Swaps in a nanobody against a DUF2769 domain-containing protein

The target is a DUF2769 domain-containing protein from Methanomicrobiales.

Target sequence: MDKFTEMREKMDKMPAEEKEQAMIKNRSMCICGECPTYSSCMKEKDELLYCLNGKSVCPAVMKGCICPTCPVTGMMGLGKAYYCARGSEQELRGK

Starting nanobody (both chains numbered sequentially, without antibody numbering): QVQLVESGGGLVQAGGSLRLSCAASGATVSTYPMTWFRQAPGKEREFVAAVLSSSGYLTYLPSVKGRFTISRDNAKNTVYLQMSSLKPEDTAVYYCGGLDPYYVDPDGYYFYWGQGTQVTVSS

This is the structural model for those sequences.
């Protein structure tokens, strides 16, 4: 079982309050707002954590990706890129 | 061709300090996200710190936050990692990595890497 699967299962078993605190922490470490692909639409909607939450509701044009440098990527065992345009790590693994 | 050369490693006592340098050529440190990683024997390579190109935004591994500082000198095209309050668990080979955001494959990515510099912290 890889790190992502282990972490996802752990989070799925958390009580709602504990899960909310974990997501607040992940959001504080998220660097999506600094990414070349992050658009004004995404900023206005205050979207972050596409890697965990899924793709943007905004149109996304792939203009470069910095997910590999994100602390959330390392902590959650993420291995893909362009989540804002494509979907979450879990969704991309299911494809 | 991008080349990254790390230096400044060595043997240091716990509680001590070191400054690592990463001299770049073929890429501009002000335009590329620049990252420090480390790898201890028998472990996977671990993110330590990064400086993002466009904003200068800094991010750190939680266990080193407050002890390590990443910085860059655009005139020298060099990135630094100032390490203080060093602990034996910081012992590792430290690598500088550069990422070109426009060359990230959706299903994977590639860092440009240096050869690494050894840091050994004795108790």
């Amino acid at each position: 079982m890889d790190k992502f699967t282990e972490m996802r299962e752990k989070m799925d078993k958390m009580p709602a309050e504990e899960k909310e605190q974990a997501m607040i922490k992940n959001r504080s470490m998220c660097i999506c707002g600094e990414c070349p692909t992050y658009s004004s639409c995404m900023k206005e909607k205050d979207e972050l954590l596409y890697c965990l939450n899924g793709k943007s509701v905004c149109p996304a044009v792939m203009k470069g990706c910095i997910c590999p440098t994100c602390p959330v990527t390392g902590m959650m065992g993420l291995g893909k890129a362009y989540y804002c345009a494509r979907g979450s790590e879990q969704e991309l693994r299911g494809k | 061709q991008v080349q990254l050369v790390e230096s400044g490693g060595g043997l240091v006592q716990a509680g001590g300090s070191l400054r690592l340098s990463c001299a770049a050529s073929g890429a501009t440190v002000s335009t590329y996200p620049m990252t420090w990683f480390r790898q201890a024997p028998g472990k996977e390579r671990e993110f330590v710190a990064a400086v993002l190109s466009s904003s200068g935004y800094l991010t750190y591994l939680p266990s080193v936050k407050g002890r390590f500082t990443i910085s860059r000198d655009n005139a020298k095209n060099t990135v630094y990692l100032q390490m203080s309050s060093l602990k034996p668990e910081d012992t590792a080979v430290y690598y500088c990595g550069g990422l070109d955001p426009y060359y990230v494959d959706p299903d994977g990515y590639y860092f440009y890497w240096g050869q690494g510099t050894q840091v050994t912290v004795s108790s």

All structures and binding changes here are computed predictions, not experimental observations.

The first mutant combined P33->S in CDR1 with V104->M in CDR3, and scored above the starting nanobody. The start had no reliable placement on the target, whereas now S33 rested against target T69 and M104 grazed target M62 and Y82. Either swap could have been responsible, and the pair became the parent sequence.

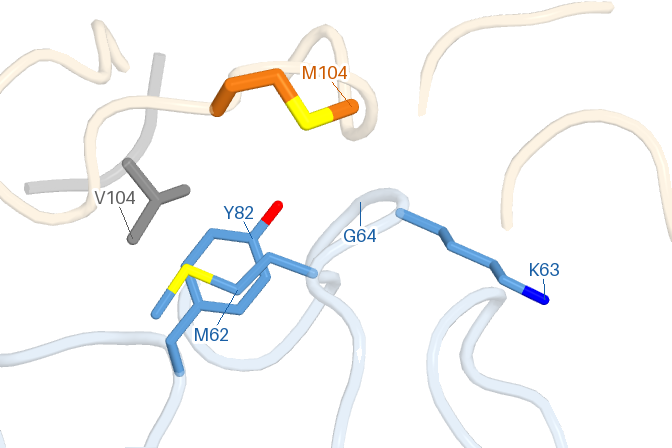
V104->M near target M62 and Y82, with the old binder overlaid on the new pose (old side chain gray, new orange, target residues blue). In every panel, a dashed line is a polar contact in that particular model; the description keeps to bonds found in a majority of the models.

Changing CDR3 with P101->K, Y103->I, Y109->I and F111->S was predicted to impair binding severely. No dependable pose remained. In the parent sequence, Y103 had lain against target C65, A81 and Y82, Y109 against P68 and A81, and F111 against P68, so removing three aromatic rings probably stripped away too much contact surface.

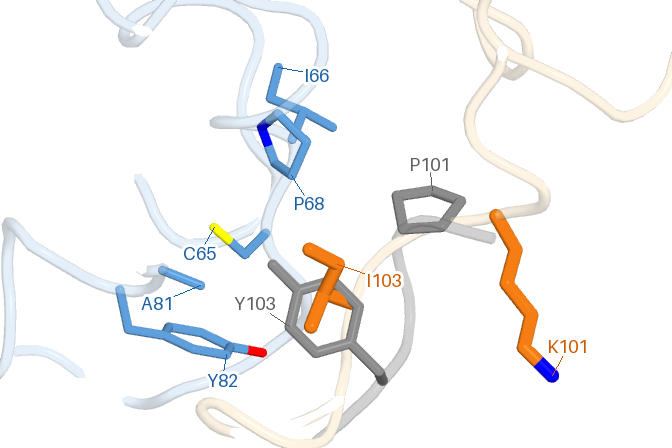
Y103->I and P101->K with target C65, I66, P68, A81 and Y82.

A mutant with Y57->L and T59->Y in CDR2, plus L99->P and P106->N in CDR3, scored far below the parent sequence. It could not be placed reliably. T59 had fitted against target I31 and P71, where tyrosine may be too bulky, and proline at 99 may have disturbed a stretch contacting target I66, P68 and T69.

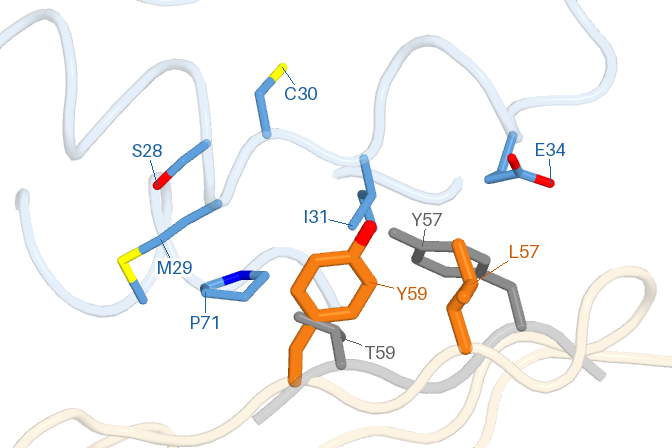
T59->Y and Y57->L with target I31, E34 and P71.

Together, Y32->L, S33->P, Y57->L and M104->P were predicted to be harmless but no improvement, and were not kept. L57 still met target E34 but left I31, and P104 made no lasting contact. Binder F47, A50 and L52 gained contact with target T69 as L99 lost it, so gains and losses may have cancelled.

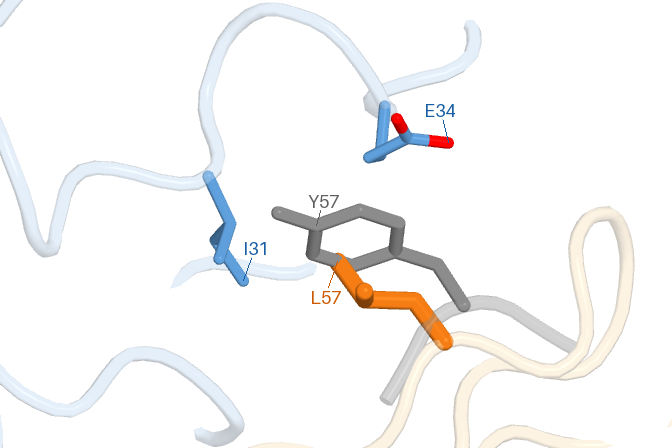
Y57->L beside target I31 and E34.

With S33->P, Y103->R, M104->P and D105->S, the nanobody was expected to be a much weaker binder. The model found no convincing arrangement. Both prolines had just been tolerated and D105 had no stable contact, which cast suspicion on replacing the Y103 ring with a flexible, charged arginine beside target C65, A81 and Y82.

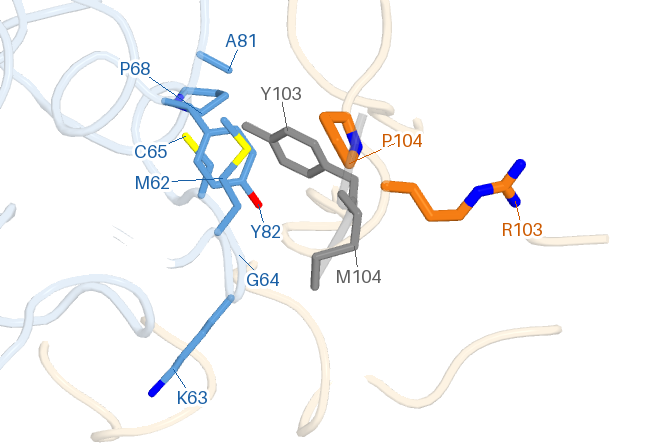
Y103->R and M104->P with target M62, C65, A81 and Y82.

The combination Y57->L, L99->Y, P101->M and Y109->W was predicted to improve binding greatly. Y99 added a hydrogen bond to the backbone of target C65. M101 kept proline's backbone bond to that residue while adding side-chain contact with target P36 and I66. The larger W109 ring spread over target P68, T73, L78, G79 and K80, and the residue hydrogen-bonded to the G79 and K80 backbones. L57 held the old contacts with target I31 and E34. Fuller coverage by CDR3 plausibly explained the gain, and all four swaps entered the parent sequence.

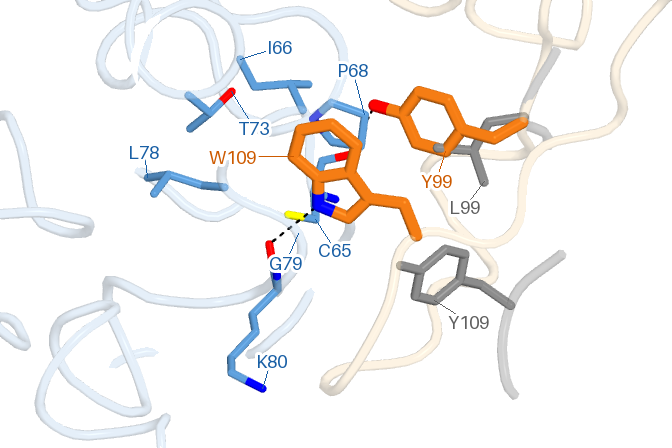
Y109->W and L99->Y with target C65, P68, G79 and K80, the old binder overlaid on the new pose.

Introducing L52->R, Y99->M, P106->D and G108->W was predicted to be very harmful. The complex lost any trustworthy pose. Charges replaced L52, which had sat on target I66 and T69, and P106, which had contacted target A81 and R86, while Y99 lost its hydroxyl. Any of these, or the added bulk at 108, could have mattered.

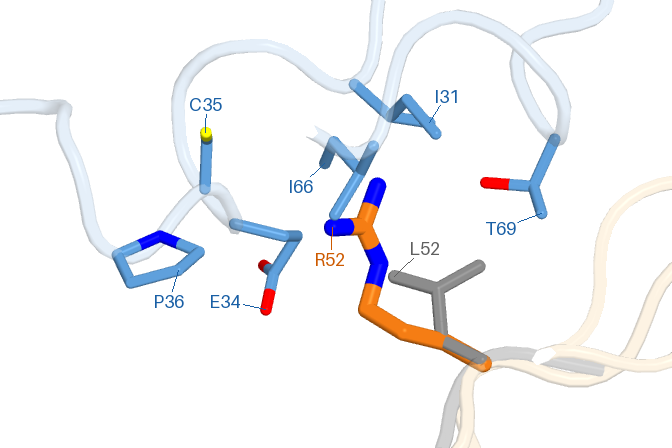
L52->R near target I66 and T69, the mutant overlaid on the earlier pose.

The CDR3 pair Y102->L and F111->Y scored below the parent sequence. Y102 had leaned on target P36, as aromatic rings often do on proline, whereas leucine only brushed target K63 and G64. Y111 gained a hydrogen bond to the backbone of target P68, apparently too little to compensate.

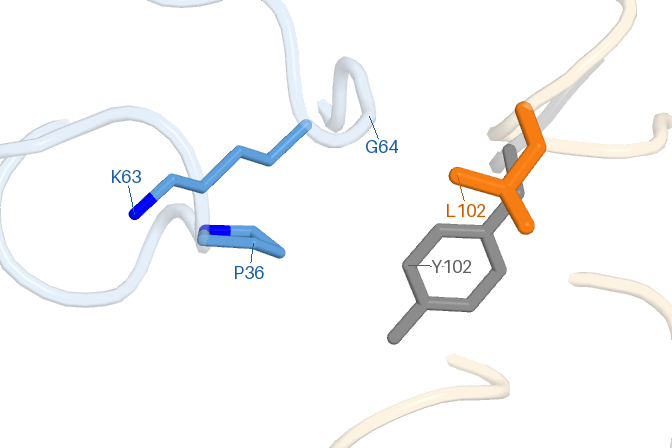
Y102->L with target P36, K63 and G64.

A mutant carrying S53->R, D105->S, G108->F and F111->H was expected to be a stronger binder, and became the parent sequence. The contacts did not readily explain why: R53 and F108 had no lasting partners, S105 skimmed target A81 and Y82, and H111 had less contact with target P68. Binder Y99 switched its hydrogen bond from target C65 to T69, while W109 lost some contacts.

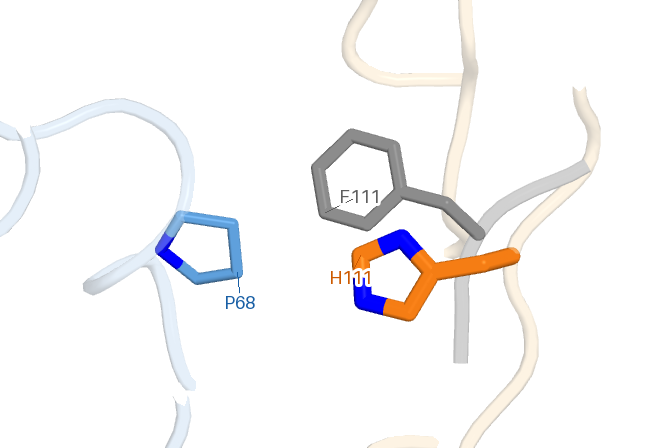
F111->H beside target P68.

The set A50->S, S55->R, S105->Y and W109->Y scored level with the parent sequence and was dropped. S50 hydrogen-bonded to target T69, R55 formed a salt bridge with target E34, and Y105 lay against target M62, Y82 and R86. However, Y109 lost tryptophan's hold on target P68 and G79, and Y102 left target P36, possibly offsetting those gains.

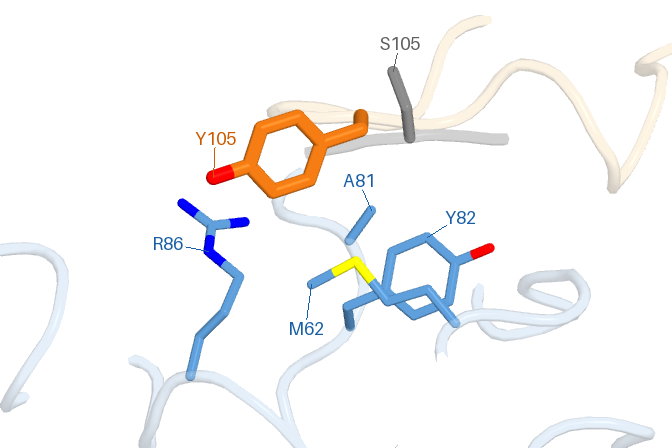
S105->Y with target M62, A81, Y82 and R86.

Pairing Y32->L with M101->P was predicted to impair binding. Position 32 made no steady contact either way. Proline kept the backbone bond to target C65 but lost methionine's reach to P36 and I66, and binder Y99 lost its bond to target T69.

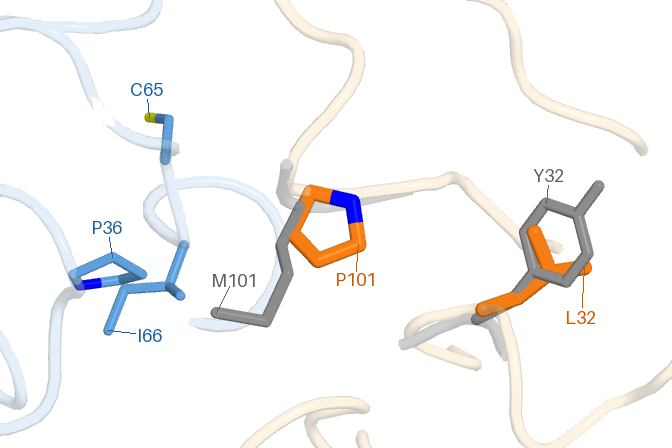
M101->P and Y32->L with target P36, C65 and I66.

S54->K with M101->P also scored below the parent sequence. Neither serine nor lysine at CDR2 position 54 engaged the target, and the same contacts at 101 and 99 disappeared.

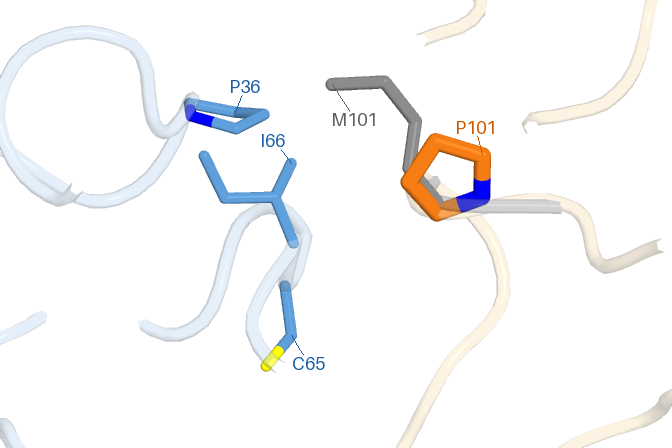
M101->P with target P36, C65 and I66.

Combining L58->T with M101->P was likewise predicted to be harmful. Position 58 had no stable contact, and the losses at 101 and 99 recurred. Similar results with different noncontacting partners strongly suggested that methionine's flexible, nonpolar side chain was valuable against target P36 and I66.

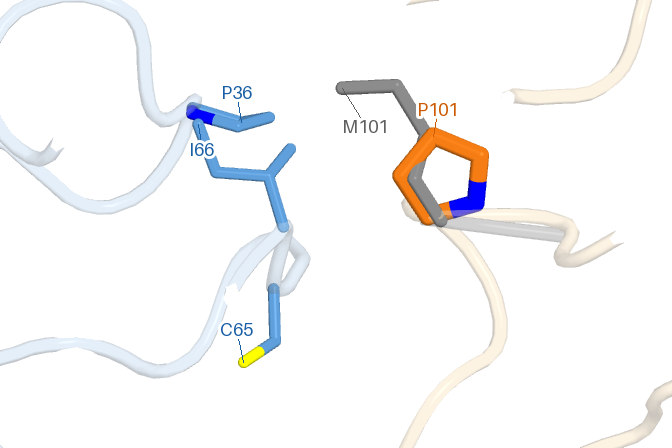
M101->P beside target P36, C65 and I66.

The mutant with S33->A, S55->I, Y99->I and H111->D was expected to be a far weaker binder. Positions 33 and 55 kept their marginal contacts. I99 still met target P68 but lost I66 and the hydrogen bond to T69, D111 lost touch with P68, and M101 came off target P36. Losing tyrosine's length and hydroxyl was a likely contributor.

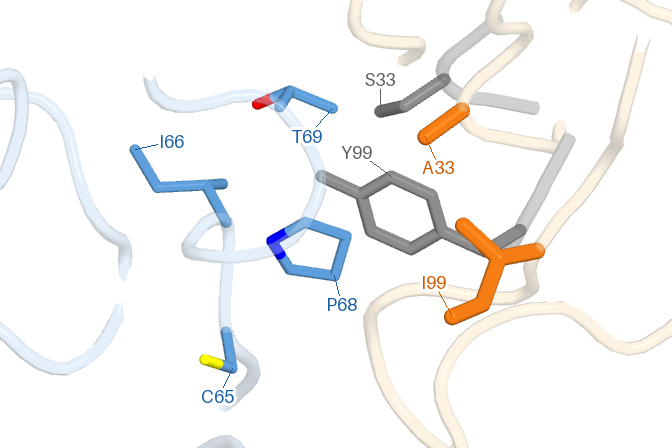
Y99->I and S33->A with target I66, P68 and T69.

T59->L, Y99->F, Y102->S and S105->T together scored far below the parent sequence. No credible pose emerged. T59 and Y99 had both hydrogen-bonded to target T69, and neither replacement had a hydroxyl. Serine at 102 also removed the ring covering target P36, so the blame could not be assigned to one swap.

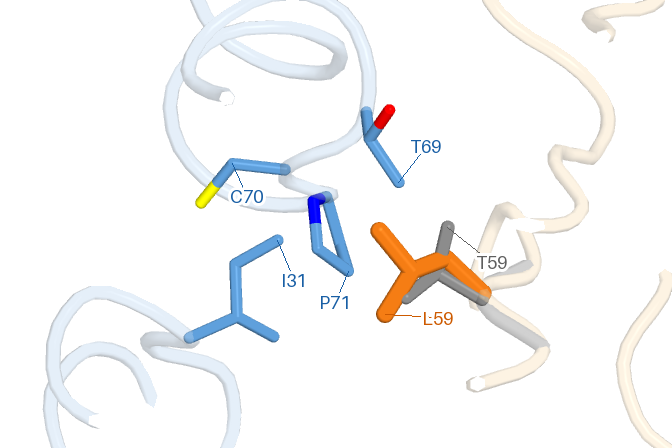
T59->L near target I31, T69 and P71, the mutant overlaid on the earlier pose.

Making S33->D, L52->I, S55->N and S105->L was predicted to impair binding sharply. I52 kept target I66 but lost T69, binder Y99 lost its bond to T69, and D33 brought a charge near both target residues. N55 gained a hydrogen bond to target E34, seemingly outweighed by the disruption around T69.

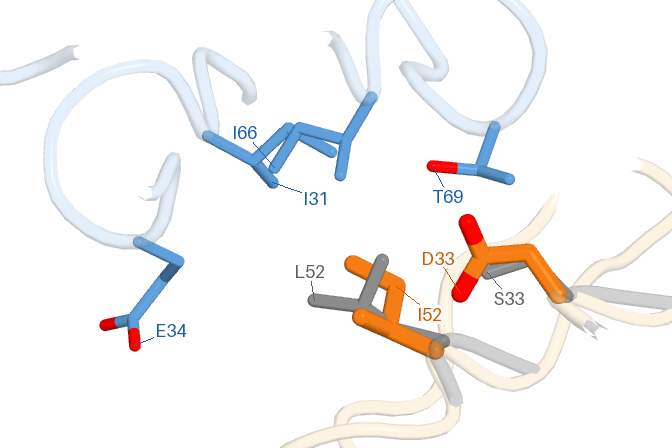
L52->I and S33->D with target I31, E34, I66 and T69.

The swaps L52->S, Y102->W, M104->F and W109->Y were predicted to be very harmful. The nanobody's placement became unreliable. Serine probably left target I66 and T69 poorly covered, and phenylalanine may not have fitted where M104 had by then settled against target C65 and P68. The altered rings at 102 and 109 could also have contributed.

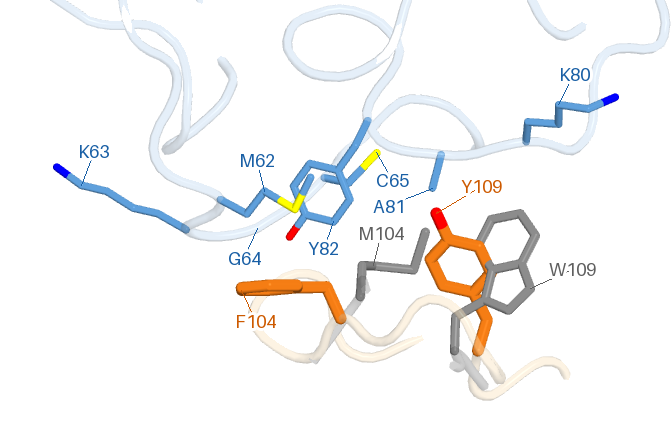
M104->F and W109->Y with target M62, C65, A81 and Y82, the mutant overlaid on the earlier pose.

The best design combined P33->S, S53->R, Y57->L, L99->Y, P101->M, V104->M, D105->S, G108->F, Y109->W and F111->H. It scored far above the start, though its predicted interface was only moderately confident.

Final sequence: QVQLVESGGGLVQAGGSLRLSCAASGATVSTYSMTWFRQAPGKEREFVAAVLRSSGLLTYLPSVKGRFTISRDNAKNTVYLQMSSLKPEDTAVYYCGGYDMYYMSPDFWYHYWGQGTQVTVSS

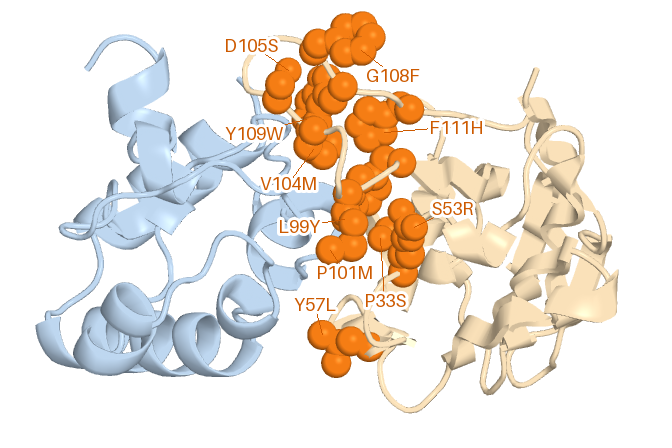
The final complex, with the target pale blue, the binder pale orange and side chains differing from the start as orange spheres.

The predictions favor a binder that covers target C65, I66, P68 and T69 with mostly nonpolar side chains and a few well-placed hydrogen bonds. The best-supported choice is binder M101, reaching target P36 and I66 while its backbone pairs with C65. Evidence from grouped swaps also favors Y99 and a small hydroxyl-bearing T59 for bonding to target T69, leucine at 52 against target I66 and T69, Y102 on target P36, and a broad W109 over target P68 and G79.

Around that core, binder L57 met target I31 and E34, M104 met target C65 and P68, and P106 met target M62, Y82 and R86. Framework residues F47, L61 and P62 added packing, and E46 formed a salt bridge with target K3, though none was varied. The predictions argue against proline at 101 and, less directly, against charge at 52, larger residues at 59, and removing the tyrosines at 99, 102 or 103. New polar contacts with target E34 brought no net predicted gain in mutants that also gave up central contacts.